Student: How can a small helical binder grip a site where greasy and aromatic side chains lie among charged ones? The target is a DUF2290 domain-containing protein from Gammaproteobacteria.

Target sequence: MVSQSFNQNIRETISLAEKFGLLFQAGSCVSLVTPPEVKFMSRRAVSYREVYDTIVSFQSFNLMLEDRSFFQFTEVEANSDVRLVYYPNPYQFVEYLSERREILKLLESEEITDIEYEQFTSEADFTSDIPVIRYDLSLNQHCKLYHPAAHFHIGFHAENRWPVDRVLTPKAFFLKTLYSYYQRKWKTQEQNTIDEIENVFDMLYREEIRKNCPLISEMSPKHFDRIEHERLHFR

Starting minibinder: SEEERRRAWRLAIRAAVALVDEGDYRRAFRIIDRALEDGMTYPELRRELRRAGMTYEERQSLMSRYIAYRLLRFDYGPEFDR

A model of the two together, with the target as the first chain:
Amino acid sequence: MVSQSFNQNIRETISLAEKFGLLFQAGSCVSLVTPPEVKFMSRRAVSYREVYDTIVSFQSFNLMLEDRSFFQFTEVEANSDVRLVYYPNPYQFVEYLSERREILKLLESEEITDIEYEQFTSEADFTSDIPVIRYDLSLNQHCKLYHPAAHFHIGFHAENRWPVDRVLTPKAFFLKTLYSYYQRKWKTQEQNTIDEIENVFDMLYREEIRKNCPLISEMSPKHFDRIEHERLHFR
Amino acid sequence: SEEERRRAWRLAIRAAVALVDEGDYRRAFRIIDRALEDGMTYPELRRELRRAGMTYEERQSLMSRYIAYRLLRFDYGPEFDR
């Protein structure tokens, strides 16, 4: 069941993106329902570009940024089943032409075989992709040690789960993404105060976390324990 | 100049890769932080990692670890790096 606060948070996130000059196009202002065709293609896709193109063709996003990256926000059940995803624009990060030219030179000089050429050119297509960021919350799928209730997946085919100690909202996830991928834009929001440097985006994030992103350990203690807490640190 | 900036990034990323080879991911990621804050793009970062000798698999692994580092550091701030 999608909460009214989740949908309101989506609308606030779209407004925030617009306010700071990041919004290219608003999409769904409520929890996103992924079309079956998009789900089918995402499972079958060989390349990230295929997934990106399919999602855009169905307009299956909540907001698209000026660089044509976009977000999907889905809540199946409040504080129990949430998915938040950021999709970078693969066409903004293309360096594969330079790599393909280099690989072709190796083939022409007979330093690699035709089979190796096909393998390397296929790999070059994948190496031009930038990591997708996906947040999943699923209390029902929690498995101590192996499946954190909340976690990030980083990369299109990544299997590693990075534990998260909070339920995240669309706004919190959006601000984390800005910090992770939009460092220059993030820096433009610095404010100098007496002996401190503050950032408008960071202040918005801290407020959002405090108000709307409960700790899993407090909300549902059996779904987050001490061992999972120790895994939060990047050792 | 733009050329001077790109040379500085190349040297910085070479140093970051050396730190990764020593297992000092935190210092390496701080170097990457500064470069990206100064305007280096992610495609430029991946190119410089390749020039510094990282294989495809090494670059993919490092990028995933770096994004994880960014996501976690954001919550803990500078204390996370100590």
């Amino acid at each position: 069941m999608v909460s009214q606060s989740f949908n309101q948070n989506i609308r606030e996130t779209i407004s925030l993106a617009e306010k700071f000059g990041l919004l290219f196009q608003a999409g769904s202002c409520v929890s996103l329902v992924t079309p079956p065709e998009v789900k089918f293609m995402s499972r079958r896709a060989v390349s990230y570009r295929e997934v990106y193109d399919t999602i855009v063709s169905f307009q299956s996003f909540n907001l698209m940024l000026e660089d044509r990256s976009f977000f999907q926000f889905t809540e199946v059940e409040a504080n129990s089943d949430v998915r938040l995803v950021y999709y970078p624009n693969p066409y903004q990060f293309v360096e594969y032409l330079s790599e393909r030219r280099e690989i072709l030179k190796l083939l022409e000089s007979e330093e690699i075989t035709d089979i190796e050429y096909e393998q390397f050119t296929s790999e070059a297509d994948f190496t031009s992709d930038i990591p997708v960021i996906r947040y999943d919350l699923s209390l029902n799928q929690h498995c101590k040690l192996y499946h954190p209730a909340a976690h990030f997946h980083i990369g299109f085919h990544a299997e590693n789960r990075w534990p998260v100690d909070r339920v995240l909202t669309p706004k919190a996830f959006f601000l984390k993404t800005l910090y992770s991928y939009y460092q220059r834009k993030w820096k433009t929001q610095e404010q100098n105060t007496i002996d401190e440097i503050e950032n408008v985006f960071d202040m918005l994030y801290r407020e959002e976390i405090r108000k709307n992103c409960p700790l899993i350990s407090e909300m549902s203690p059996k779904h987050f324990d001490r061992i999972e807490h120790e895994r939060l640190h990047f050792r | 100049s733009e050329e001077e900036r790109r040379r500085a990034w190349r040297l910085a990323i070479r140093a970051a890769v050396a730190l990764v080879d020593e297992g000092d991911y935190r210092r390496a990621f701080r170097i990457i932080d500064r470069a990206l804050e100064d305007g280096m793009t992610y495609p430029e970062l991946r190119r410089e990692l390749r020039r510094a000798g990282m294989t495809y698999e090494e670059r993919q692994s490092l990028m995933s670890r770096y994004i994880a580092y960014r996501l976690l550091r954001f919550d803990y701030g500078p204390e996370f790096d100590r």

Tutor: It has to cover nonpolar surface while leaving polar groups with partners or water. Everything said here about structures and binding comes from computation, not measurement. Edits are always on the binder, and residues numbered above 82 are the target's.

Student: What do A68I and R70D do in the first round?

Tutor: Predicted affinity is far lower, and no reliable complex emerges. In the start, A68 touches target W162, while R70 lies against Y179 and S180 and hydrogen-bonds to the Y179 backbone. Either edit could be responsible.

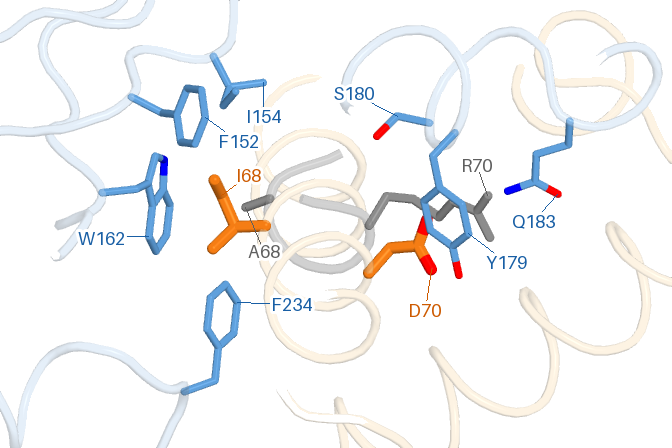
A68I and R70D near target W162, Y179 and S180, with old side chains gray, new ones orange and target residues blue. Throughout, dashed lines are the polar contacts of just the one model drawn; the text counts only contacts that most of the models share.

Student: And L72I with F80L?

Tutor: The pair is predicted to be neutral. Position 72 keeps its contact with target F234 while position 80 lets go, suggesting that the F80 ring is dispensable.

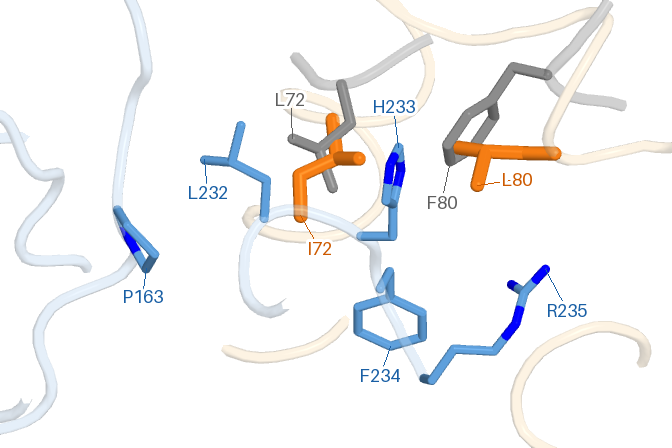
L72I and F80L near target H233, F234 and R235.

Student: What about I67Y?

Tutor: It underperforms in silico. I67 nestles against target I133, I154 and Y181, whereas the tyrosine variant cannot be placed with confidence. A larger, polar-tipped ring probably fits this nonpolar patch poorly.

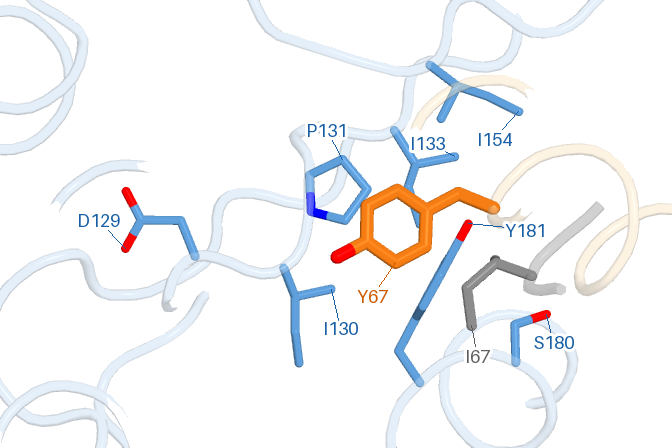
I67Y among target I133, I154 and Y181.

Student: How does P43F fare?

Tutor: Computed binding goes up, so this replaces the start as the running best. Proline only grazes target Q92 and E95, while phenylalanine rests on E95 and E99, plausibly covering their carbon stems.

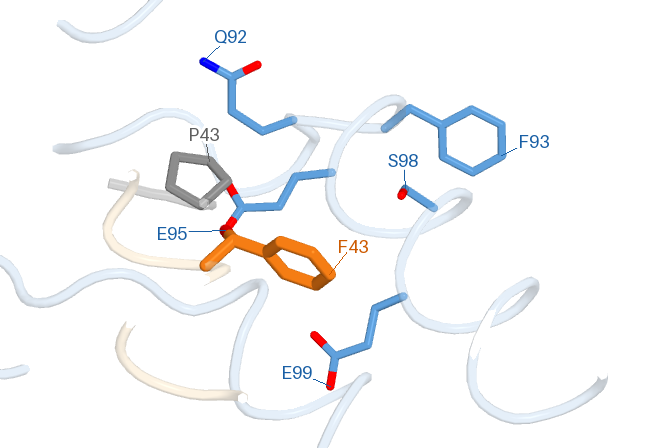
P43F beside target Q92, E95 and E99.

Student: What does F74V do on that background?

Tutor: Predicted affinity is about unchanged, and F74 stays. Its ring contacts target Y179, W186 and Y205; valine reaches only Y179. The binder shifts, however, and its Y66 and R70 engage target Q183, which may compensate.

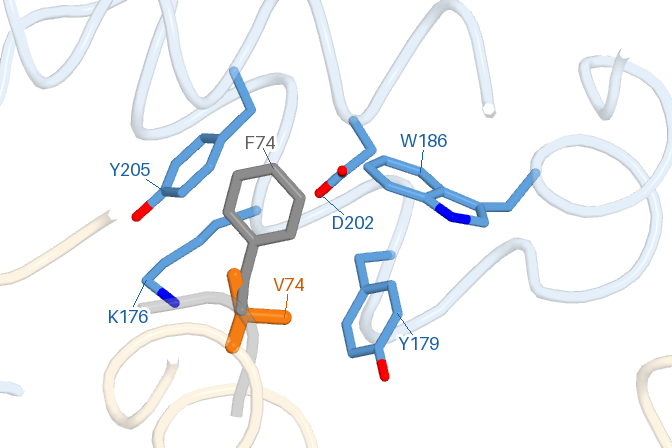
F74V near target Y179, W186 and Y205.

Student: And F74N with R82M?

Tutor: Computed binding goes down. Asparagine loses hold of that aromatic cluster, and binder D75 loses its bonds to target K176 and Y205. M82 makes no lasting contact, but R82 only brushes target F234, so position 74 is the likelier cause.

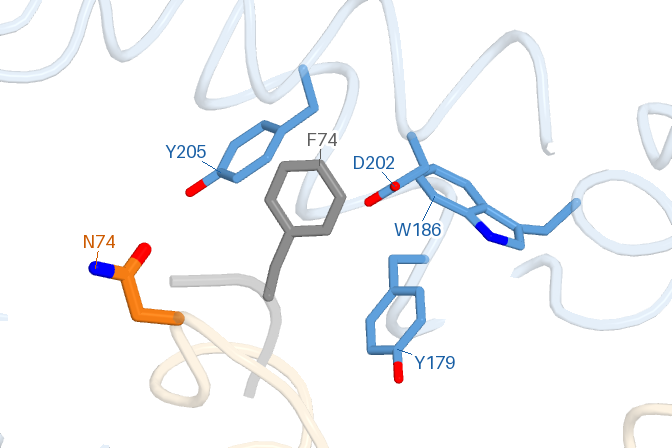
F74N near target Y179, W186 and Y205.

Student: What happens with F43Q?

Tutor: It is predicted to be deleterious. Glutamine merely skims target F93, V94, E95 and D129, which suggests that the ring's broader contact with E95 and E99 matters.

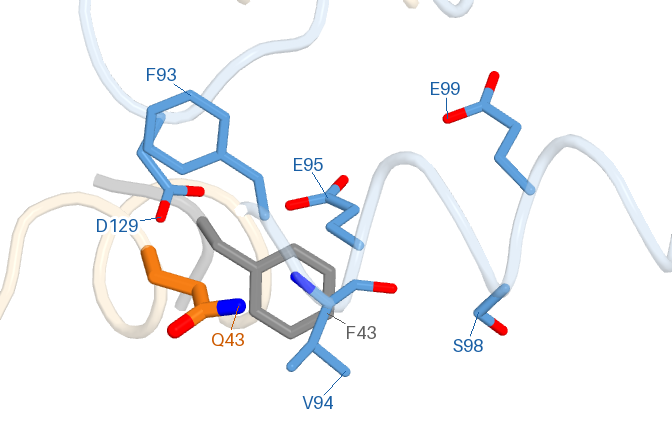
F43Q near target F93, V94, E95 and E99.

Student: How about I67M?

Tutor: It underperforms badly in silico, with no dependable binding arrangement. Isoleucine sits among target P131, I133, I154 and Y181. Methionine is also nonpolar, so its length and flexibility may be the trouble.

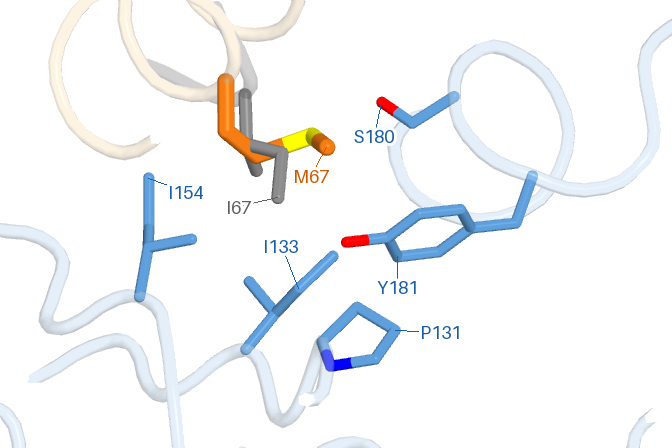
I67M among target P131, I133, I154 and Y181.

Student: And D75V?

Tutor: Predicted affinity is much lower, and the binder's placement becomes uncertain. Aspartate forms a salt bridge with target K176 and a hydrogen bond with Y205. Valine can supply neither, which probably explains the loss.

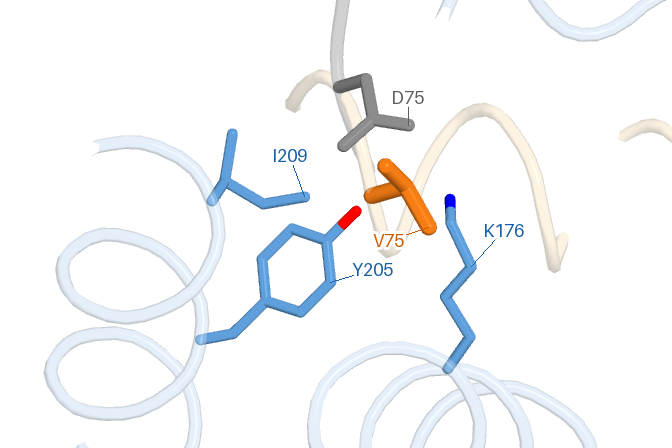
D75V laid onto the earlier design's pose, near target K176 and Y205.

Student: What does A68K do?

Tutor: It strongly outperforms the running best in silico and is carried forward with F43. Alanine touches target W162; lysine spans W162 and I154, presumably using its long hydrocarbon stem. The binder also repositions, bringing its R59 into a salt bridge with target D129, so the gain may extend beyond the edited site.

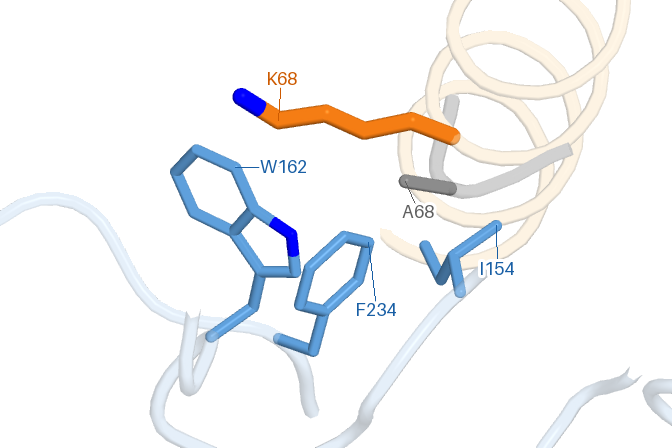
A68K beside target I154, W162 and F234.

Student: What if F43P and I67M now come together?

Tutor: Computed binding goes down. Proline keeps target Q92 but loses E95. Methionine does settle in this time, retaining isoleucine's partners and adding target S180. Earlier rounds count against both edits, but this one cannot divide the blame.

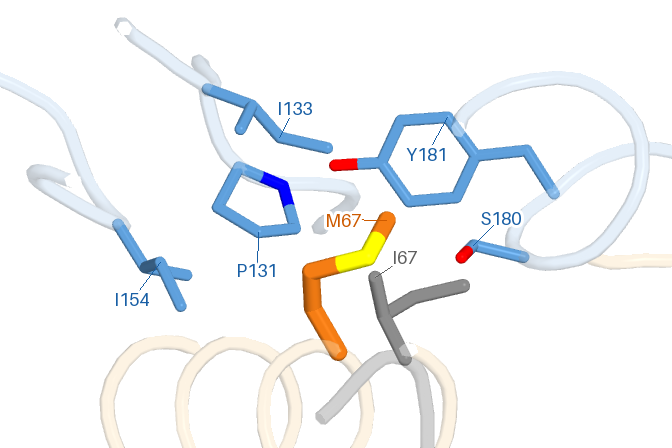
I67M among target I133, I154, S180 and Y181.

Student: And Y56F with K68A?

Tutor: Predicted affinity is far lower. Position 56 keeps target T127 but loses E123 and D129, and position 68 loses I154. The binder shifts and its R59 salt bridge breaks. That fits undoing A68K, though Y56F may contribute.

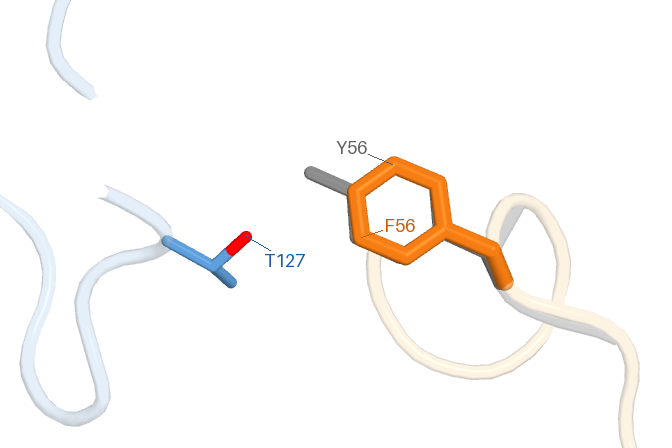
Y56F beside target T127, with the old binder laid onto the new pose.

Student: What comes of I67W?

Tutor: It is predicted to be severely deleterious, leaving no credible docked structure. Tryptophan is probably too bulky for the space isoleucine fills between target P131, I133, I154 and Y181.

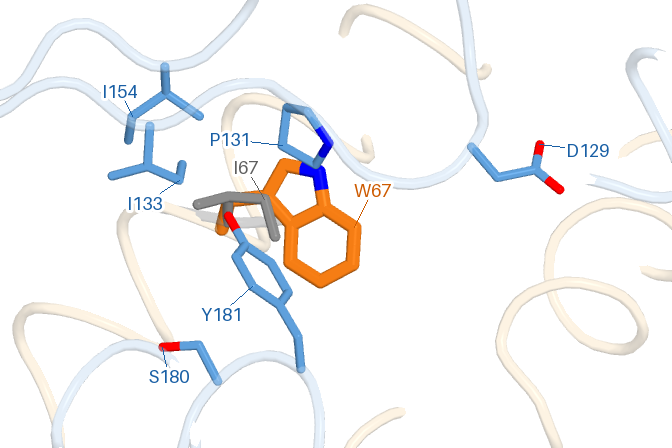
I67W among target P131, I133, I154 and Y181.

Student: How does G39E compare?

Tutor: Computed binding holds about level, so the edit is not kept. This loop glycine hardly reaches target R184, while glutamate forms a salt bridge with it. Pairing charges costs some of their hydration, which may cancel the benefit.

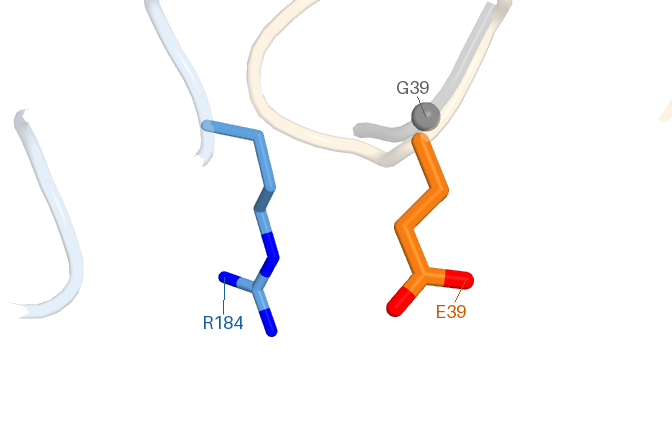
G39E beside target R184.

Student: What about L36V with D75E?

Tutor: Together they underperform by a wide margin in silico. Position 36 still touches target Q183. Glutamate keeps the K176 salt bridge and bonds to Y205, but gives up F234 and R235 and approaches target D165. Repulsion between the acids is plausible, although neither edit is tested alone.

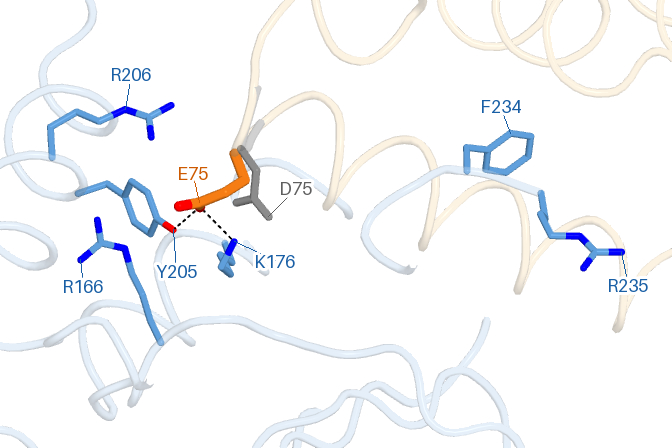
D75E near target K176, Y205, F234 and R235.

Student: And Y42M with F74L?

Tutor: Predicted affinity is higher, and both join the running best. Methionine stays against target I130 and Y181 without tyrosine's hydrogen bonds to S180 and Q183. Leucine retains target K176, Y179, W186 and Y205, and its backbone bonds to R206. Neither position seems to need a ring, but the credit cannot be assigned to one edit.

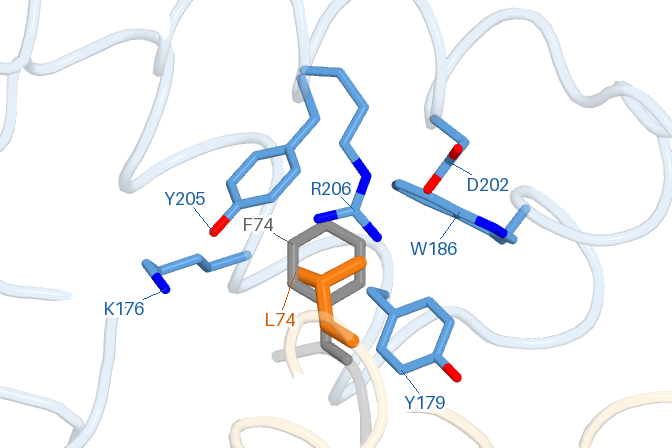
F74L among target K176, Y179, W186, Y205 and R206.

Student: What does R73L do?

Tutor: It is predicted to be neutral, and R73 stays. Leucine still leans on target Y179, so arginine's hydrogen bond to that residue appears to add little.

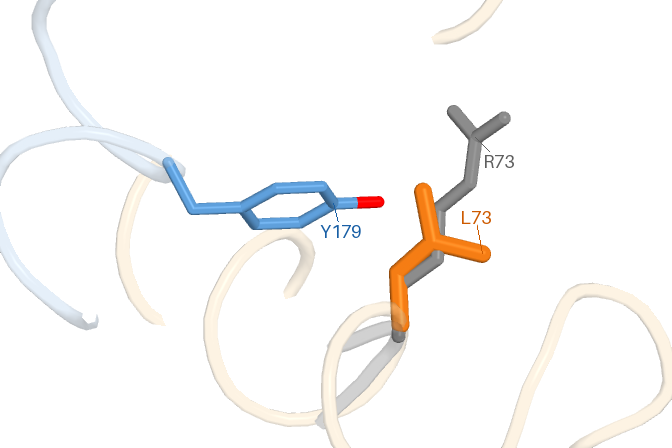
R73L beside target Y179.

Student: Which design ranks highest overall?

Tutor: The one carrying Y42M, P43F, A68K and F74L, which far outperforms the start in silico and has a confidently modelled interface.

Its sequence: SEEERRRAWRLAIRAAVALVDEGDYRRAFRIIDRALEDGMTMFELRRELRRAGMTYEERQSLMSRYIKYRLLRLDYGPEFDR

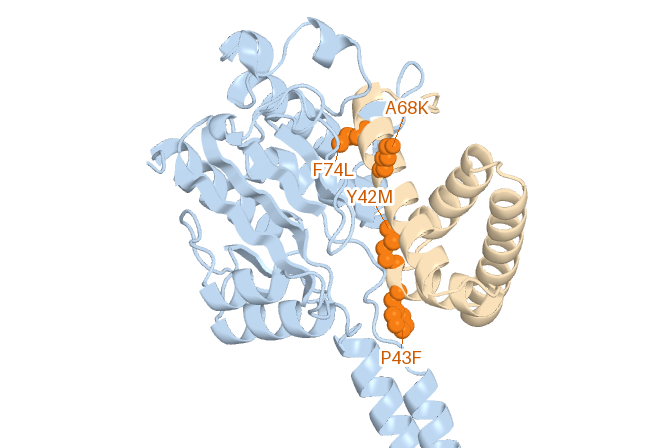
The whole final complex, with the target pale blue, the binder pale orange and side chains that differ from the start as orange spheres.

Student: So what does this target want from a binder?

Tutor: The predictions favor a closely fitted nonpolar face on the binder's fourth helix. That means isoleucine at 67 against target I133, I154 and Y181, lysine's long stem at 68 across I154 and W162, and a hydrophobic residue such as leucine at 74 against Y179, W186 and Y205. Beside these, they favor aspartate at 75, paired with target K176. On the third helix they prefer phenylalanine at 43 and accept methionine at 42 alongside L74. Binder R70 and L71 also sit in the interface, though no round isolates their roles.

The predictions argue against large rings or methionine at 67, alanine at 68, proline or glutamine at 43, and valine at 75. Paired edits also cast doubt on asparagine at 74 and glutamate at 75. An extra polar bond at 39 or 73 makes little difference to computed binding, so fit at the central positions appears to come first.